# A nanobody at the surface of a DUF2314 domain

## The starting pose

The target was a DUF2314 domain-containing protein from Planctomycetia.

Target sequence: MKQLLGVALVIALVGCGKKPVEDKVSYVADDDPGMKAAIEKARTTVSQFTAVLKAPKPTQKGLSVKMAFADGKNTEHMWLSNVTLDGTTFHGIVNNDPEHVKTVKIGDKASIEVKKISDWMYIENKKLVGGYTLRALRDAMPPAERAEMDKSLPFTVD

Starting nanobody (VHH): QVQLQESGGGLVQAGGSLRLSCAVSGIAVRYLDTYWYRQAPGKQRELVAIIRSSGRTEYADSAKGRFTISRDNTKNTVYLQMDNLKPEDTAVYYCNARFEPWEYWGQGTQVTVSS

The two are predicted to dock like this:
């Protein structure tokens, strides 16, 4: 068996046939306490992000906000890139490929009120700033898988 | 760092089969949405199939009924089983993966289907 580095699959339920256990680790529900706390943290700290947007430095990259999209049946949170701020409204470009919400796709223009975002982030000196929902997802991973994922990120998470 | 490596391409006669592999290192495939794309000479790159981190699969119309995408979390590999191949399936096939807003590409593997 060829293993991934830091394989947490070691406990994989051998019955990996039809009903993969991995569905539990793919998404964290919106009502998960860790995720709810992360979204709230993002909303209460967003002024840090808007300050960067108004006066960006060359050392600050990847300025992104996260917002919910719904189609009446499903809700999914997507990152926006190329973010600008107009009054109290962010504008950006969808940078995730939705699984279920089919009314939106990568490349679409989207807007969201500052107070309604799900997250914000940027990278400064190779470190993640913000990204509280990413931190919540990361914290939910088994430690070995988290460590391996951290090696793959274009930044460090403290 | 995440690396994707395709293999399994080659020359095959029409009606034949191939299985492409996308071996992933640097992150567990169960966290990824993984895509197969293909690009024939002089044409735009087109989606062939998706396997989502949830395990759900999606197929382009040209692939339905002939191709099957699957994932082996133990080997950290995504596969594209291609059956009943036709000359119009000739292309370079690319593995692509996404984690959150980040995207990764393999270098591609050539599939050539002779009549």
């Amino acid at each position: 068996m060829k293993q991934l580095l830091g394989v947490a699959l070691v406990i994989a339920l051998v019955g990996c046939g039809k009903k993969p256990v991995e569905d539990k680790v793919s998404y964290v529900a919106d009502d998960d306490p860790g995720m709810k706390a992360a979204i709230e943290k993002a909303r209460t700290t967003v002024s840090q992000f808007t300050a960067v947007l108004k006066a960006p430095k060359p050392t600050q990259k990847g300025l992104s906000v996260k917002m919910a999209f719904a189609d009446g049946k499903n809700t999914e949170h997507m990152w926006l890139s190329n973010v600008t701020l107009d009054g109290t409204t962010f504008h950006g470009i969808v940078n995730n490929d939705p699984e279920h919400v089919k009314t939106v796709k990568i490349g679409d223009k989207a807007s969201i009120e500052v107070k309604k975002i799900s997250d914000w982030m940027y990278i400064e000196n190779k470190k993640l700033v913000g990204g509280y929902t990413l931190r919540a997802l990361r914290d939910a991973m088994p430690p070995a898988e988290r460590a391996e994922m951290d090696k793959s990120l274009p930044f460090t998470v403290d | 760092q995440v690396q994707l490596q395709e293999s399994g391409g080659g020359l095959v006669q029409a009606g034949g089969s191939l299985r492409l592999s996308c071996a992933v290192s640097g992150i567990a495939v169960r966290y990824l949405d993984t895509y197969w794309y293909r690009q024939a000479p002089g044409k735009q790159r087109e989606l062939v199939a998706i396997i989502r981190s949830s395990g759900r699969t999606e197929y382009a119309d040209s692939a339905k009924g002939r191709f099957t995408i699957s994932r082996d979390n133990t080997k950290n590999t995504v596969y594209l089983q291609m059956d009943n191949l036709k000359p119009e399936d000739t292309a370079v096939y690319y593995c692509n993966a996404r984690f959150e807003p980040w995207e990764y590409w393999g270098q591609g593997t050539q599939v050539t289907v002779s009549s």

All structures and outcomes here were computed, not measured. Numbering runs sequentially along each chain rather than by an antibody scheme.

The binder's CDR3 laid F99, P101 and W102 across a hydrophobic patch including target W79, M121, L134, M141 and M149, while its E100 paired with target K66. In CDR1, R30 and Y31 met target E145 on a helix. CDR2 faced the target loop from D97 to K102.

## CDR2 and CDR3 at the target's loop and strands

The first mutant combined S54->G, E100->D and Y104->D, and computed as strongly negative for binding against the start. No reliable pose emerged. Binder S54 had hydrogen-bonded to target E99, and binder E100 had reached target K66, W79 and N96. The shorter aspartate may have fallen short, but the mutations could not be separated.

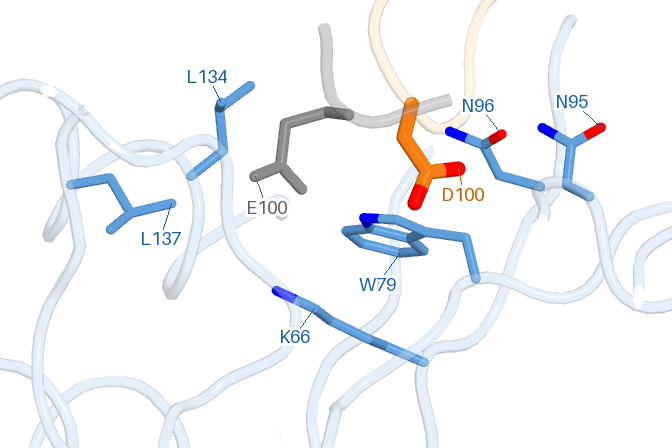
Binder E100->D near target K66, W79 and N96, with the old side chain gray, the new one orange and target residues blue. In every panel, a dashed line is a polar contact in that particular model; a bond that most other predictions lack is treated as absent in the text.

Given R52->Y alone, the binder was predicted to bind far worse. In CDR2, arginine had formed a salt bridge with target D97 and hydrogen bonds to that loop's backbone. Tyrosine only rested against target E99, and the pose shifted, suggesting that those polar links went unreplaced.

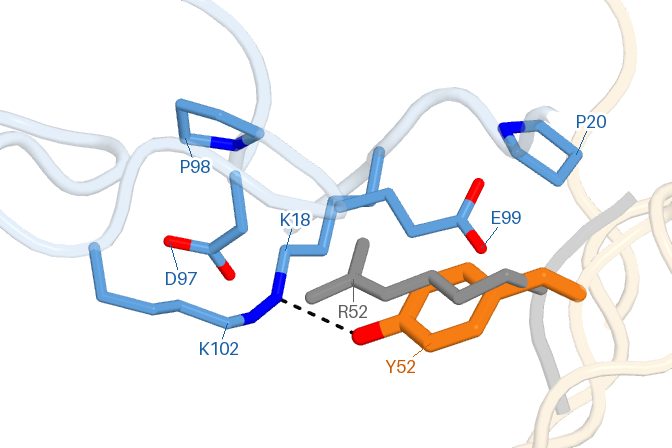
Binder R52->Y beside target D97, P98, E99 and K102.

Per the predictions, A28->K, R52->Y and P101->L together appeared to boost binding, and this became the best design so far. Where alanine had made no lasting contact, binder K28 lay against target E145 and paired with E148. Binder L101 kept proline's contacts with target W79 and M121 and added S64 and N95. In the shifted pose, binder Y52 hydrogen-bonded to target K102. Since tyrosine alone had fared badly, the gain probably depended on one or both of its companions.

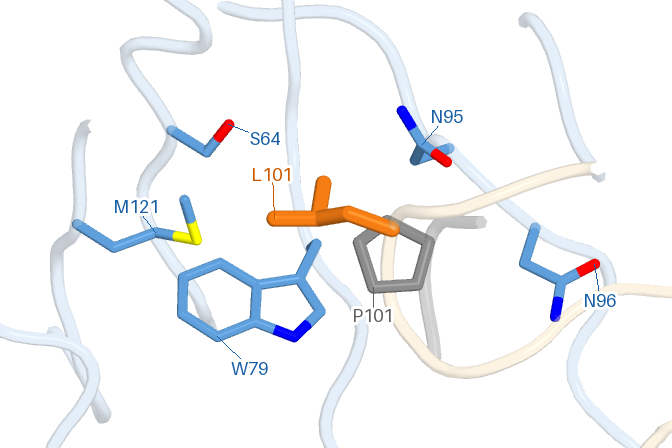
Binder P101->L among target S64, W79, N95 and M121.

Computed against that new design, Y52->K, L101->V and Y104->M were negative for binding. The smaller binder V101 no longer reached target S64 or N95, and target K102 lost its links to binder positions 52 and 58. Either loss could have contributed. Binder M104 made no stable contact.

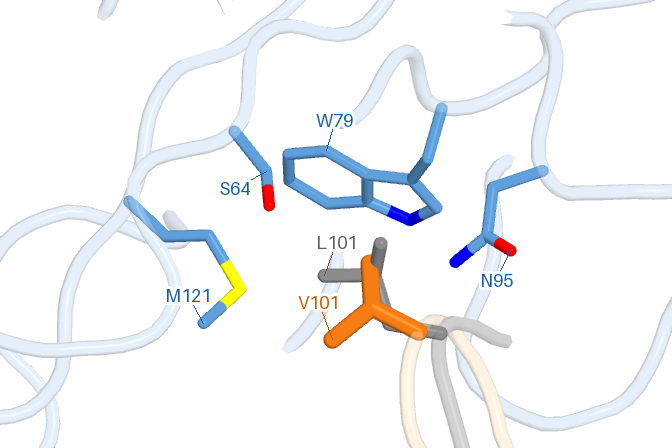
Binder L101->V with target S64, W79, N95 and M121.

## CDR3 and the target's helices

With F99->V, the binder was expected to bind much worse. Phenylalanine had nestled against target L134, M141 and M149, whose flexible, nonpolar side chains suit a broad ring. Valine held none of them, and the pose moved, breaking several CDR1 contacts.

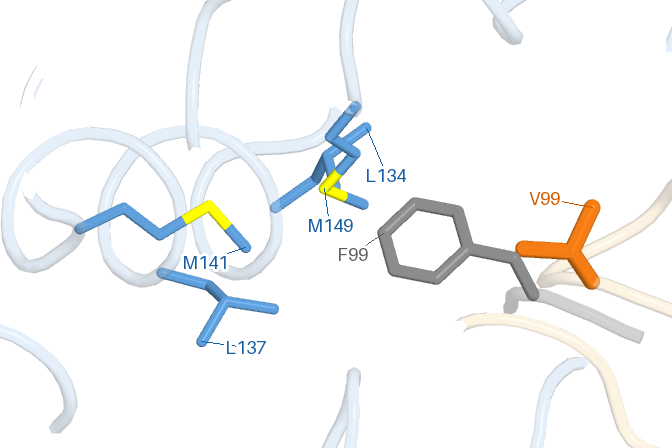
Binder F99->V facing target L134, M141 and M149.

In the modelling, D33->Y, Y52->I and E100->Y appeared to compromise binding severely. The mutant could not be placed with confidence, so no new contacts explained the result. It had given up the carboxylate that paired with target K66 and the hydroxyl that could bond to target K102, both plausible costs.

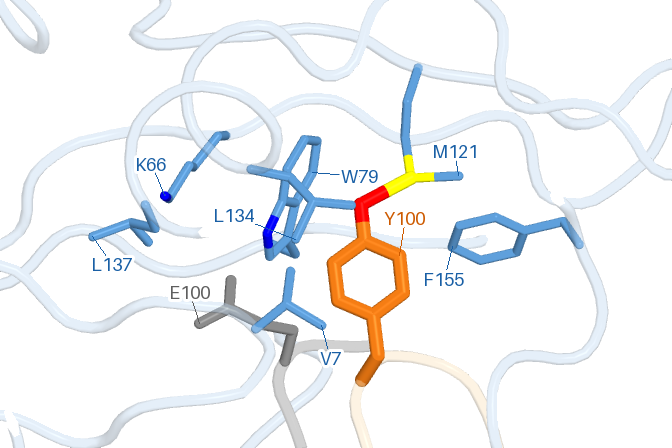
Binder E100->Y near target K66, W79 and L137.

The computed effect of F99->L was strongly negative for binding. Leucine preserved hydrophobicity, yet kept none of the ring's contacts with target L134, M141 and M149, and CDR1 slipped again. Being nonpolar was apparently insufficient without phenylalanine's size or shape.

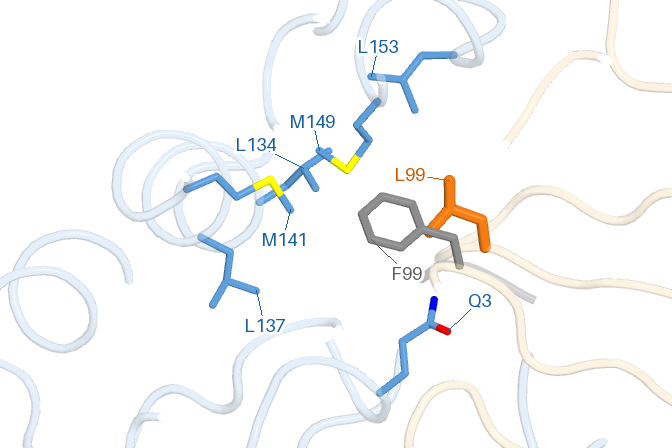
Binder F99->L beside target L134, M141, M149 and L153.

Given F99->K, the binder was predicted to bind far worse. Lysine reached target M149 but missed L134 and M141, and the same CDR1 contacts disappeared. All three replacements suggested that the ring both filled this patch and steadied the neighbouring loop.

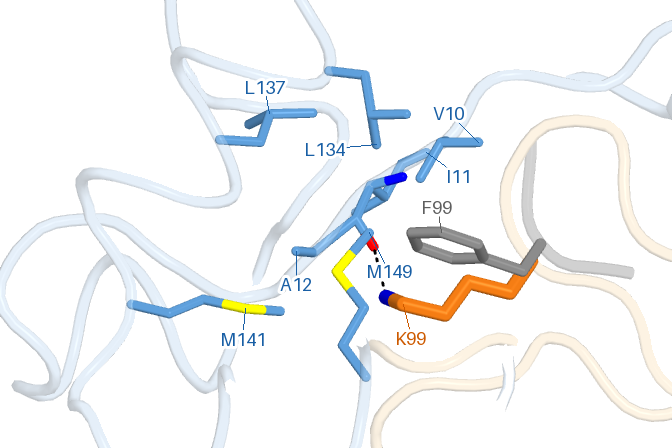
Binder F99->K with target L134, M141 and M149.

## CDR2 and the target's N-terminal stretch

Per the calculations, S53->R appeared to improve binding, and it was carried forward. Serine had touched and hydrogen-bonded to target Y27. In a shifted pose, arginine still lay against that ring, with a backbone hydrogen bond to target S26 instead. No salt bridge appeared, so the contacts gave the added charge no clear role.

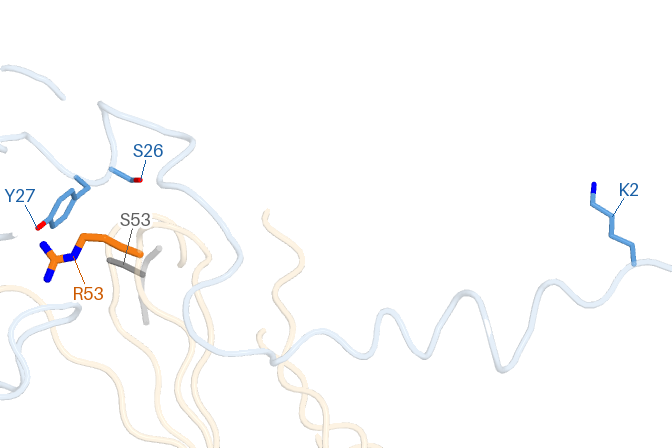
Binder S53->R next to target S26 and Y27.

Compared with that design, Y35->W, R53->S and E103->S computed as positive for binding, giving a new best design so far. Binder W35 in CDR1 pressed against target D97, which tyrosine had only grazed. The restored binder S53 merely brushed target D23 and K24, and binder position 103 had no lasting contact before or after. The larger ring or the removed negative charge may have helped, but neither was tested alone.

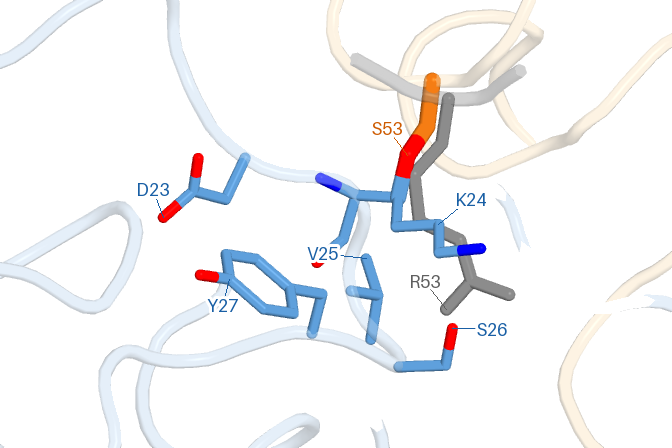
Binder R53->S along target D23, K24, S26 and Y27.

## CDR1 and its neighbouring loops

With I27->L, K28->Y and W102->V, the binder was expected to bind much worse. Binder L27 retained target M149, but the uncharged Y28 could not keep the salt bridge to target E148. In CDR3, V102 lost target L134 and lay against P154 and F155. Losing both a charge pair and a large ring offered a likely explanation.

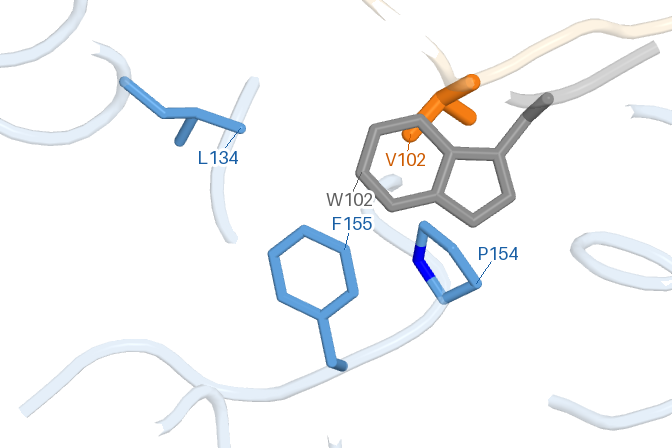
Binder W102->V near target L134, P154 and F155.

In the predictions, I27->G, D33->E and S53->G appeared to weaken binding. Without a side chain, binder G27 scarcely met target M149. Binder E33 lost aspartate's salt bridge to target K24 despite keeping its charge. New backbone bonds, including one from binder G53 to target S26, apparently did not compensate.

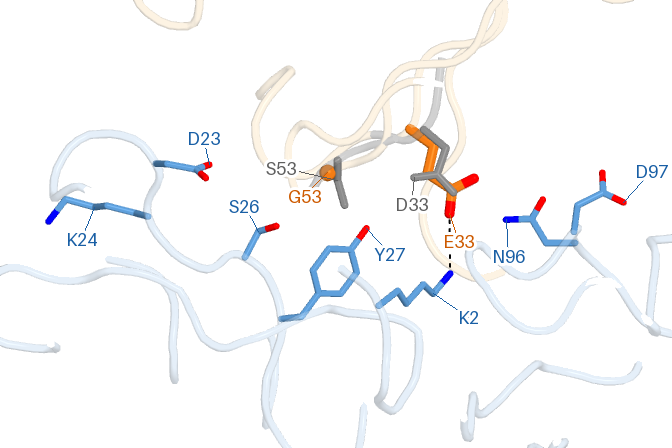
Binder S53->G and D33->E among target K24, S26, Y27 and D97.

Computed against the best design so far, S53->A, S54->A and G55->Q were strongly negative for binding. Binder A54 lacked the hydroxyl that had bonded to target E99, while binder A53 and Q55 made little or no contact. Binder R98 also lost its hydrogen bond to target N96. These losses seemed small for such a drop; replacing glycine may also have strained the CDR2 turn.

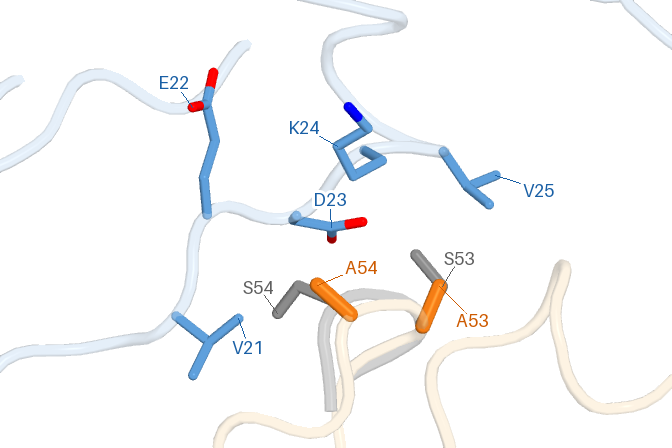
Binder S54->A and S53->A near target E22, D23 and K24, with the old binder laid onto the new pose.

Given I27->W, Y31->F and D33->H, the binder was predicted to bind far worse. Binder F31 lost tyrosine's hydrogen bond to target E145 and its contact with M141, and binder H33 did not pair with target K24. The bulky binder W27 sat on target S152 and L153 instead of M149. The cost was probably spread across CDR1.

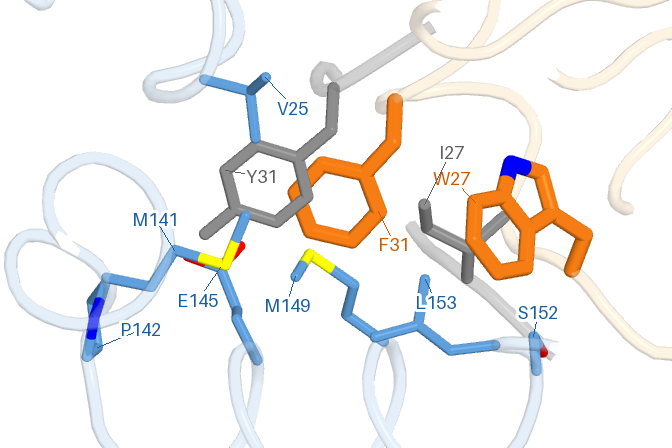
Binder Y31->F and I27->W beside target M141, E145, M149 and S152.

Per the modelling, R30->K appeared neutral for binding and was not kept. Lysine preserved the salt bridge to target E145, suggesting that either positive side chain could serve here.

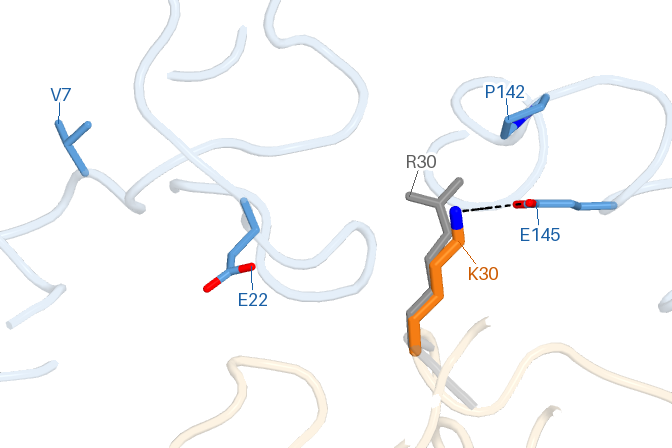
Binder R30->K near target P142 and E145.

The mutant with Y52->K, S53->P and L101->S computed as strongly negative for binding. Binder K52 gained a salt bridge to target D97, but binder R56 and E58 lost theirs to target E99 and K102. Binder P53 made only glancing contact, and the small, polar S101 lost target M121. One new charge pair seemingly could not offset these losses.

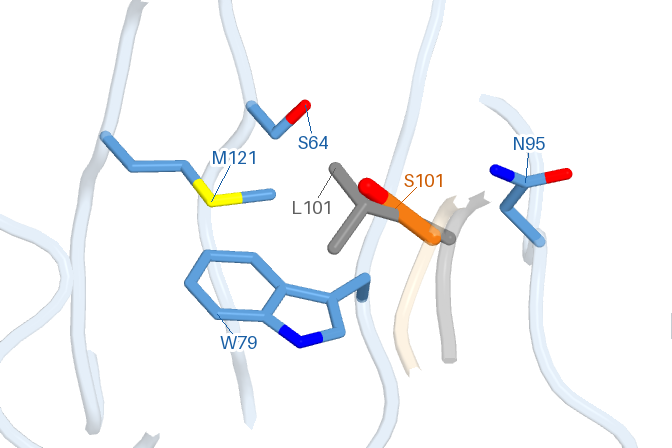
Binder L101->S among target W79, N95 and M121.

## The whole interface

The best design overall carried A28->K, Y35->W, R52->Y, P101->L and E103->S. It was predicted to bind far better than the start, with a confidently modelled interface.

Final sequence: QVQLQESGGGLVQAGGSLRLSCAVSGIKVRYLDTWWYRQAPGKQRELVAIIYSSGRTEYADSAKGRFTISRDNTKNTVYLQMDNLKPEDTAVYYCNARFELWSYWGQGTQVTVSS

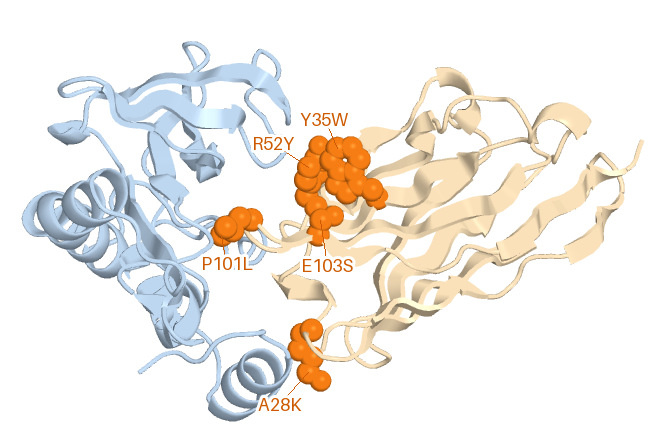
The final complex, with the target pale blue, the binder pale orange and side chains that differ from the start as orange spheres.

The predictions favored a bulky, hydrophobic CDR3. The clearest case was binder F99 on target M141 and M149, where valine, leucine and lysine each fared badly. Combined mutants pointed less directly to binder L101 on target W79 and M121, binder W102 on target L134 and F155, and binder E100 reaching target K66.

In CDR1, they favored positive residues at 28 and 30 facing target E148 and E145, alongside binder I27, Y31 and W35 for packing and D33 to pair with target K24. In CDR2, they favored polar links from binder Y52, S54, R56 and E58 to target E99 and K102, although Y52 was accepted only alongside other mutations. They disfavored shrinking the CDR3 anchors and, in most combinations, breaking the salt bridges and hydrogen bonds around them.